The binder covers a surface of the Aspergillus serine hydrolase domain-containing protein made up of an exposed β-strand and the helices on either side of it. Hydrophobic side chains fill the middle of this patch, and charged ones lie around its rim.

Target sequence: MPRYQPPGTIIEGSSENLLTTCGYKAALRYELGERHTFDFVEGTVPWEASAESIVETGEATYAYCDPHQPQSCLQAVQDLERYLRGKGPYDGVMAFSLGTSIALTILIDHARKRGMQEPPFKVAVLFSNPGKPYDMEFLRLGRIEPCDPQPIISIPTAHVWGSADPLNEKASLAPGYCKENKSVFVHKGGHQIPTAAGEVVVMGNVIHRAMGQA

Starting binder: MLKFKELEIKIKVGDFEADFSIDIVEDFSKENYKFEVKFPKGSDVPIVEIKDKDGELVPSAAISEKSKGLISDLSDEEKEELKEKIEEKIEEAD

Folding the sequences together gives this model.
């Protein structure tokens, strides 16, 4: 029987910013209910919009890293690992966009080194994955070498992306890094977390199921 | 206000075997909705795309609880067989 307090503590990570996510966070947190505590970790690297980034209109953007600079990416992963050691343990991770790639990178690196022992999270909820996670061995050598999908992540996972997202093919790769106990919800929107009532209900069911399997 | 029901599916095609479920609108019927089973590249979880009469996407989700093998390893013929079996299960919910 898992203990509560805060057993439902979840790291929330968004590379895009708090301002773009305010409404969806309230609706999603309400749907997830009262048994979870959230510790929010923001990206701290100011980021200018580019053709390679999806930026919502009229909002400031922050990223966990410059995804094209190996040292920036390495720093982001190492900073999050340090945060987890200092503030953890956490029950789960909820990540959006570039944060999803960072979470996958950590989970894959851990699985390669430790298998199923002491996973950094018991469950992962992964929104709008924008690209392949990094291979940490190459990243430490100053190289960006993406990991190809291999089902190596053993914790339950939930995967959410939009059918209108220009990056939807990249988002659809994320389940391929994960073993069984995984779920997929594809909504009609773009590079966003959905806020429509029917979508929030289905998304909540998917997330609750993943959390129950943890 | 949309309500959803869970369809449980146990399926085996070739070397792929899975226990999964689909969250689908409670009032699903072929008269009111169109659906399509898709296999996202690299994913081992099929998705069911449901559209209303206006062509608008209706929420649905797929949850894989147990699986053996990979959908990506199936031949095109086996993928079509898998699609047909999932479609049969969805149609039984009509």
């Amino acid at each position: 029987m898992p203990r509560y307090q805060p057993p439902g503590t979840i790291i929330e990570g968004s590379s895009e910013n708090l301002l773009t996510t305010c409404g969806y966070k309230a609706a999603l947190r309400y749907e997830l209910g009262e048994r979870h505590t959230f510790d929010f970790v923001e990206g701290t690297v100011p980021w200018e919009a580019s053709a390679e980034s999806i930026v919502e209109t009229g909002e400031a953007t922050y990223a966990y890293c410059d995804p094209h600079q190996p040292q920036s990416c390495l720093q982001a992963v190492q900073d999050l690992e340090r945060y987890l050691r200092g503030k953890g343990p956490y029950d789960g991770v909820m990540a959006f966009s570039l944060g999803t790639s960072i979470a996958l990178t950590i989970l894959i690196d851990h699985a390669r080194k430790r298998g199923m022992q002491e996973p950094p999270f018991k469950v992962a909820v992964l929104f709008s994955n924008p690209g392949k996670p990094y291979d940490m061995e190459f990243l430490r050598l100053g190289r960006i070498e993406p990991c190809d999908p291999q089902p190596i992540i053993s914790i339950p996972t939930a995967h959410v992306w939009g059918s209108a997202d220009p990056l939807n093919e990249k988002a659809s790769l994320a389940p391929g890094y994960c073993k069984e106990n995984k779920s997929v919800f594809v909504h009609k929107g773009g590079h966003q977390i959905p806020t429509a009532a029917g979508e929030v209900v289905v998304m909540g069911n998917v997330i609750h199921r993943a959390m129950g399997q943890a | 206000m949309l309500k959803f029901k869970e369809l449980e599916i146990k399926i085996k095609v070739g070397d792929f075997e899975a226990d999964f479920s689909i969250d689908i609108v409670e009032d699903f019927s072929k008269e009111n909705y169109k659906f399509e089973v898709k296999f996202p590249k690299g994913s081992d979880v099929p998705i069911v795309e449901i559209k209303d009469k206006d062509g608008e996407l209706v929420p649905s989700a797929a949850i894989s609880e147990k699986s053996k093998g990979l959908i990506s390893d199936l031949s095109d013929e086996e993928k079509e067989e898998l699609k047909e079996k999932i479609e049969e299960k969805i149609e039984e919910a009509d």

All structures and outcomes here come from computation, and none has been measured.

The target's strand runs from Asn181 to His187, with Lys188 just beyond it. One flanking helix carries Ser172 and Pro175, and the other carries Val202 and Arg209. The 94-residue binder pairs its fifth strand with the target's strand. Residues numbered above 94 belong to the target, and all mutations are in the binder. Each step is compared with the baseline, the best design so far.

## Step 1: D44N and I63F

This pair is predicted to be harmful. Loop residue 44 only grazes the target's Lys182 as either Asp or Asn, while Phe63, in the fifth strand, rests against Ser183 and Arg209 as Ile did. The binder's Ile47 gains Trp161, but its Ser43 leaves Pro175. Lost charge or added bulk could be responsible, though the contacts do not distinguish them.

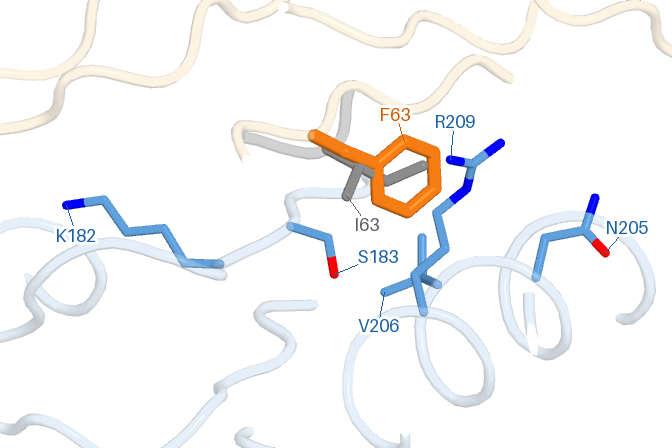
I63F near Lys182, Ser183 and Arg209, with the old side chain in gray, the new one in orange and target residues in blue. The close-ups each come from a single predicted structure, whose polar contacts are dashed; a bond that most other predictions lack is treated as absent in the text.

## Step 2: A61L and I63E

Together these fifth-strand mutations are predicted to be very harmful. Ala61 sits against the target's Phe185 in the baseline, and Ile63 against Ser183 and Arg209, but the variant cannot be placed reliably on the target. Leucine may crowd the space beside Phe185, or glutamate may be a poor substitute for hydrophobic packing, even near an arginine.

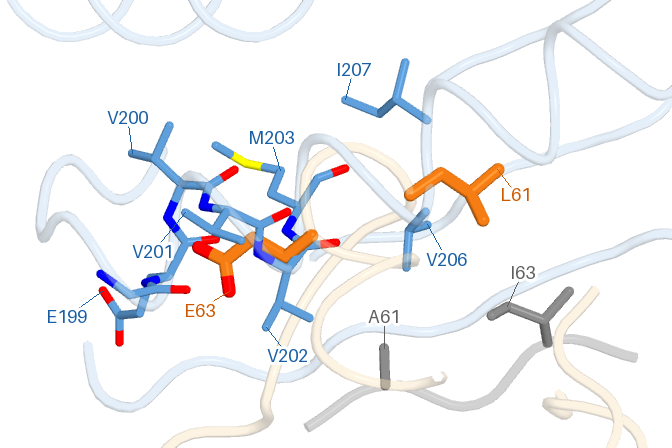
A61L and I63E laid onto the earlier design's pose, with target residues including Glu199, Val202 and Val206.

## Step 3: S43F and A62P

The combination is predicted to be strongly harmful, and no dependable model of the complex emerges. In the baseline, loop residue Ser43 touches the target's Pro175, and Ala62 hydrogen-bonds backbone to backbone with Val184. Proline has no amide hydrogen and distorts strands, so it plausibly breaks that pairing. The much larger Phe43 may also contribute.

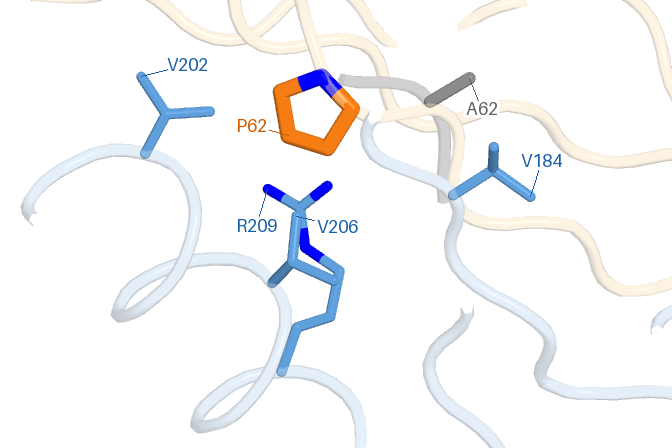
A62P with the target's Val184, Val202, Val206 and Arg209.

## Step 4: P40V and I63V

These two valines are predicted to be harmful. Val40, in a loop, settles against the target's Ser172, which proline only brushed, and Val63 keeps the contacts with Ser183 and Arg209. The binder's Glu65 gains a hydrogen bond to Gln213, but Ser43 loses Pro175 and Ile47 loses Val184. Removing proline may loosen the loop, although neither mutation is tested separately here.

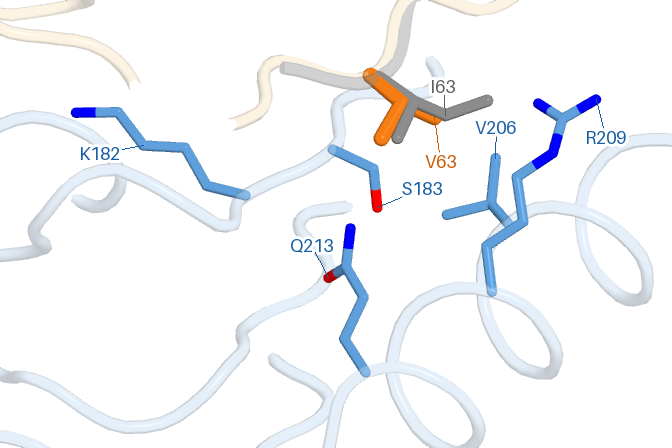
I63V with the target's Ser183, Val206, Arg209 and Gln213.

## Step 5: E56K

On its own, E56K is predicted to be very harmful. Glu56, in a loop, forms a salt bridge with the target's Lys188, and with lysine in its place the binder's position becomes uncertain. The likely reason is that an attraction has become a repulsion between positive charges.

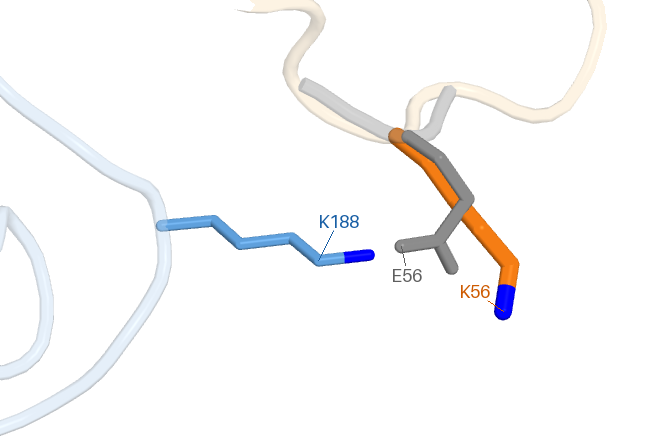
E56K and the target's Lys188.

## Step 6: E6Q and V45N

Making both mutations is predicted to be harmful. Glu6, in the first strand, has a salt bridge with the target's Arg209, whereas neutral Gln6 hardly reaches Arg209 or Asn205. In the loop, Asn45 still meets Lys182 and Val184, but brings a polar group to a largely hydrophobic spot. Ser43 also comes off Pro175. New hydrogen bonds from the binder's Ser21, Ser64 and Lys66 apparently do not compensate.

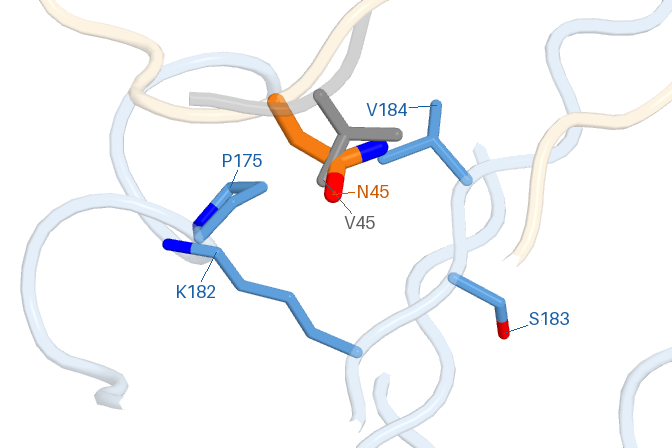
V45N with the target's Pro175, Lys182 and Val184.

## Step 7: V45L and I47Q

Here the mutations are predicted to be harmful. Leu45 preserves the loop's contacts with the target's Lys182 and Val184. In the fourth strand, Ile47 spans Val184 and Val186, while Gln47 reaches only Val186. Ser43 loses Pro175, and Pro59 loses Gly198. A polar amide probably suits these valines less well than isoleucine does, though the larger Leu45 could share the blame.

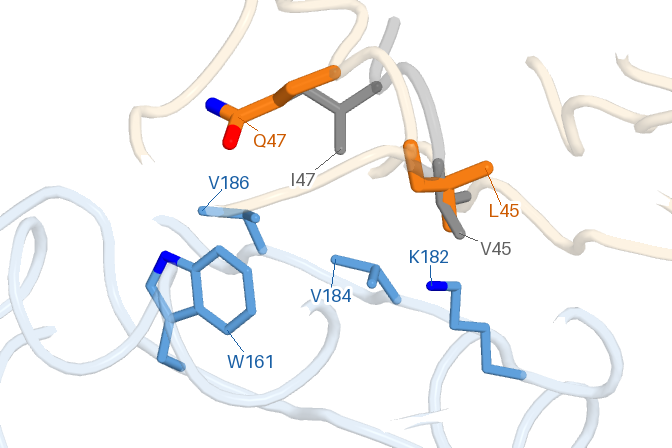
V45L and I47Q with the target's Trp161, Lys182, Val184 and Val186.

## Step 8: E65M and L70N

This pair is predicted to be helpful. Glu65, in the fifth strand, only skims the target's Glu180, Asn181 and Gln213. Met65 lies against Lys182 and hydrogen-bonds to its backbone, and its flexible, nonpolar side chain may suit the lysine's hydrocarbon stem. Loop residue 70 stays at the fringe of Pro151, so Met65 is the likelier cause, without being isolated.

The strand pairing appears to slide by one residue: Ile63 now bonds to the backbone of Val184, and Ala62 lies on Phe185. Ser21 gains Arg209, while Phe4 loses Val201, Leu57 loses Lys188 and Pro59 loses Gly198. Both mutations enter the baseline.

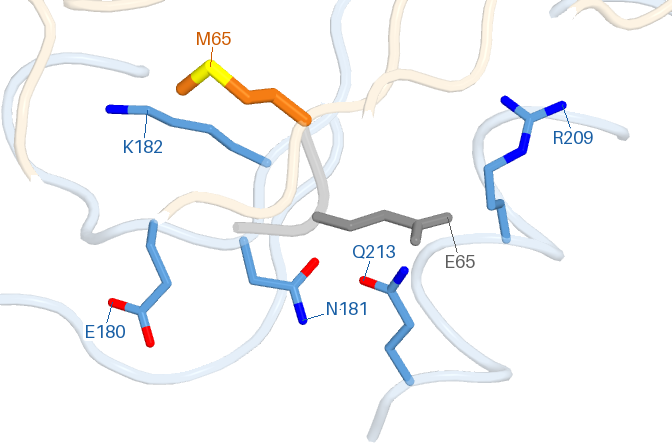
E65M with the target's Glu180, Asn181, Lys182 and Gln213.

## Step 9: I63V

I63V alone is predicted to be helpful, and it joins the baseline. Residue 63 keeps its backbone hydrogen bond with the target's Val184, so the contacts do not explain the gain. Valine favors strands and may fit the shifted pairing better. The same mutation was part of a harmful pair in step 4, but that design had P40V and the earlier strand arrangement.

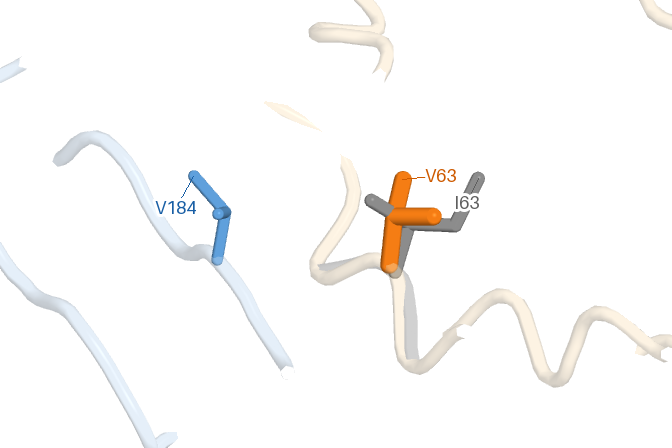
I63V and the target's Val184.

## Step 10: P59A and A62L

These mutations are predicted to be severely harmful. Pro59, in a loop, nestles against the target's Phe185, Lys188 and Glu199, but Ala59 retains only a faint contact with Lys188. Leu62, in the fifth strand, meets Val206 instead of Phe185. Ser43 gains packing against Ser172, while Ile47 loses Trp161 and Val184, and Ser60 loses its backbone bond with Val186. With both residues off Phe185, the center of the interface seems to come loose.

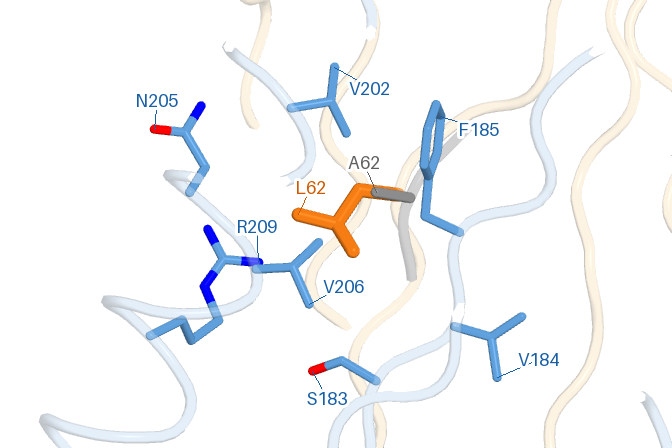
A62L with the target's Phe185, Val202 and Val206.

## Step 11: S43D

This single mutation is predicted to be harmful. In the current baseline, loop residue Ser43 hydrogen-bonds to the backbone of the target's Ser172 and Gly176, whereas Asp43 holds no lasting contact. Aspartate's side chain cannot donate a hydrogen bond as serine's does, which may dislodge the loop. The binder's Lys41 gains a salt bridge with Glu169 and Asp44 takes over Pro175 from Val45, but Ile47 loses Trp161 and Val184.

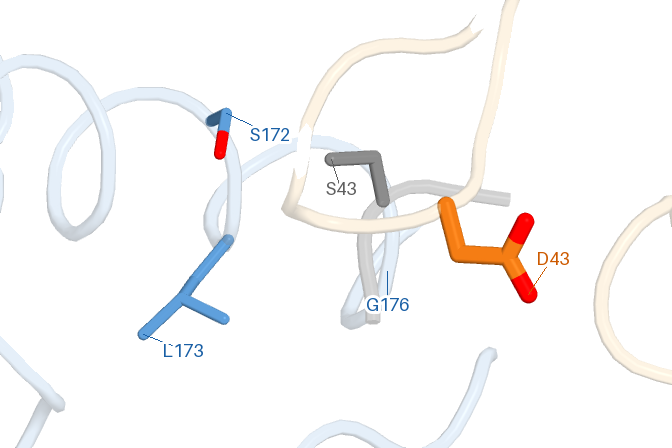
S43D with the target's Ser172, Leu173 and Gly176.

## Step 12: A61Y

A61Y is predicted to be very harmful. Ala61, in the fifth strand, scarcely touches the target's Val184, while Tyr61 packs against Val186 and bonds to its backbone. Asp23 also gains Val202. However, Ser43 loses its bond to Ser172, Ile47 loses Trp161, and Pro59 loses Phe185. The large ring seems to make its own contacts by displacing more valuable ones.

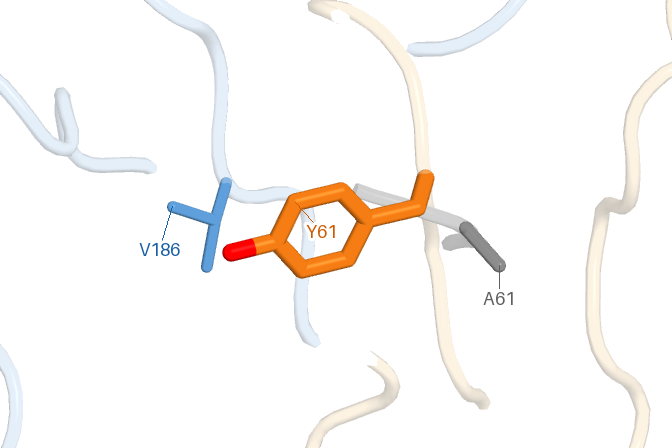
A61Y and the target's Val186.

## Step 13: S21T and A61G

The two mutations are predicted to be helpful. Thr21, in the second strand, leans on the target's Arg209 as serine did, and Gly61 has no persistent contact. The binder's Phe4 gains Gly198, and Asp23 gains packing on Val202 and a hydrogen bond to Asn205, although Ser60 lets go of Val186. Threonine's preference for strands or glycine's small size could let the binder settle against the helix. Both are carried into the baseline.

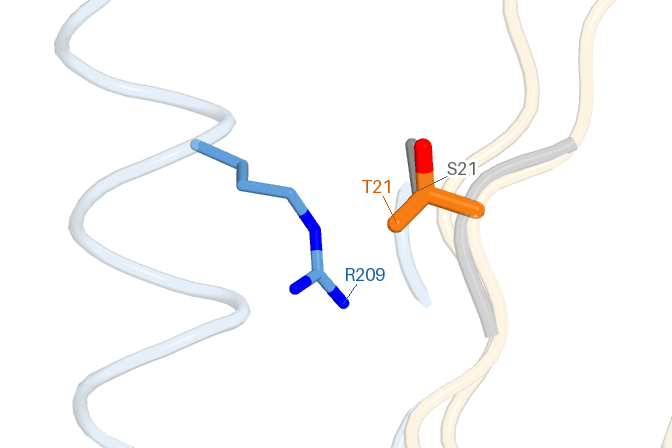
S21T and the target's Arg209.

## Step 14: T21S and M65E

Restoring these two starting residues is predicted to be strongly harmful. Ser21 hydrogen-bonds to the target's Arg209 where threonine packed against it. Glu65 gives up methionine's packing and backbone bond at Lys182 for a salt bridge with Arg209 and a hydrogen bond to Gln213. The binder's Pro40, Lys41 and Pro59 gain contacts, but Asp23 loses Val202 and Asn205, and Ser43 loses its bond to Ser172. Taken with step 8, this suggests that pairing at Lys182 matters more than the added polar contacts.

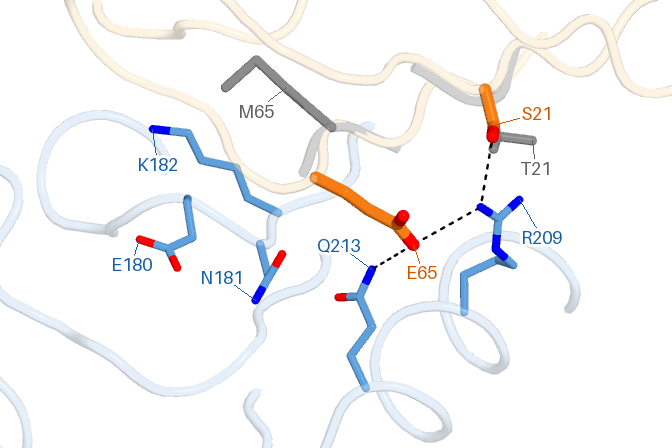
M65E and T21S with the target's Lys182, Arg209 and Gln213.

## Step 15: F4I and K66R

This pair is predicted to be harmless, leaving the design about level. Phe4, in the first strand, covers the target's Gly198, Val201 and Val202, while Ile4 keeps only Val202. Residue 66, in the fifth strand, remains marginal to Glu180, Asn181 and Gln213. Pro59 loses Phe185 with little apparent cost. A smaller hydrophobic residue seems adequate at position 4, but the baseline stays unchanged.

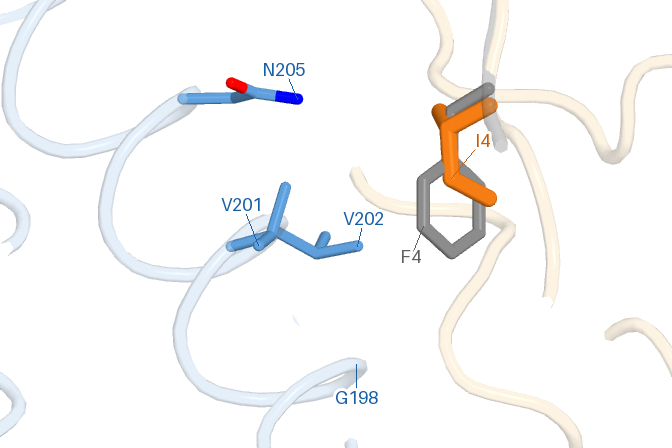
F4I with the target's Gly198, Val201 and Val202.

## What the target favors

The best design comes from step 13 and carries S21T, A61G, I63V, E65M and L70N. It is predicted to be far better than the start, with a confidently modelled interface.

Final binder: MLKFKELEIKIKVGDFEADFTIDIVEDFSKENYKFEVKFPKGSDVPIVEIKDKDGELVPSGAVSMKSKGNISDLSDEEKEELKEKIEEKIEEAD

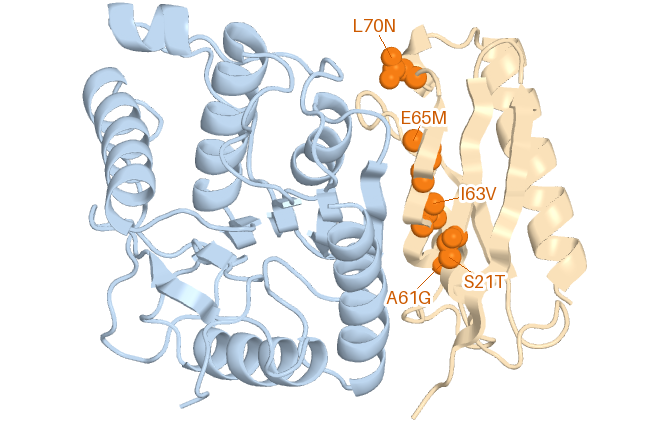
The final complex, with the target in pale blue, the binder in pale orange and side chains that differ from the start as orange spheres.

The predictions favor a binder strand paired along the target's exposed strand, with Val63 bonded to the backbone of Val184, Met65 to Lys182 and Ser67 to Glu180. Small residues are favored at positions 61 and 62. Nonpolar side chains cover the middle of the patch: Val45 on Pro175 and Val184, Ile47 on Trp161 and Val184, and Pro59 and Ala62 on Phe185. Position 4 covers Val202 with either phenylalanine or isoleucine.

At the rim, the predictions favor acidic residues facing the target's basic ones. Glu6 and Asp23 pair with Arg209, beside Thr21, and Asp44 pairs with Lys182. Glu56 is favored over lysine, though its salt bridge with Lys188 is seen in the starting model and not in the final one. Serine suits position 43, where it bonds to the backbone of Ser172 and Gly176.

The clearest things to avoid, each predicted to be harmful on its own, are lysine at 56, aspartate at 43 and tyrosine at 61. On the weaker evidence of paired mutations, the predictions also disfavor proline or leucine at 62, polar residues at 45 and 47, and glutamate at 65.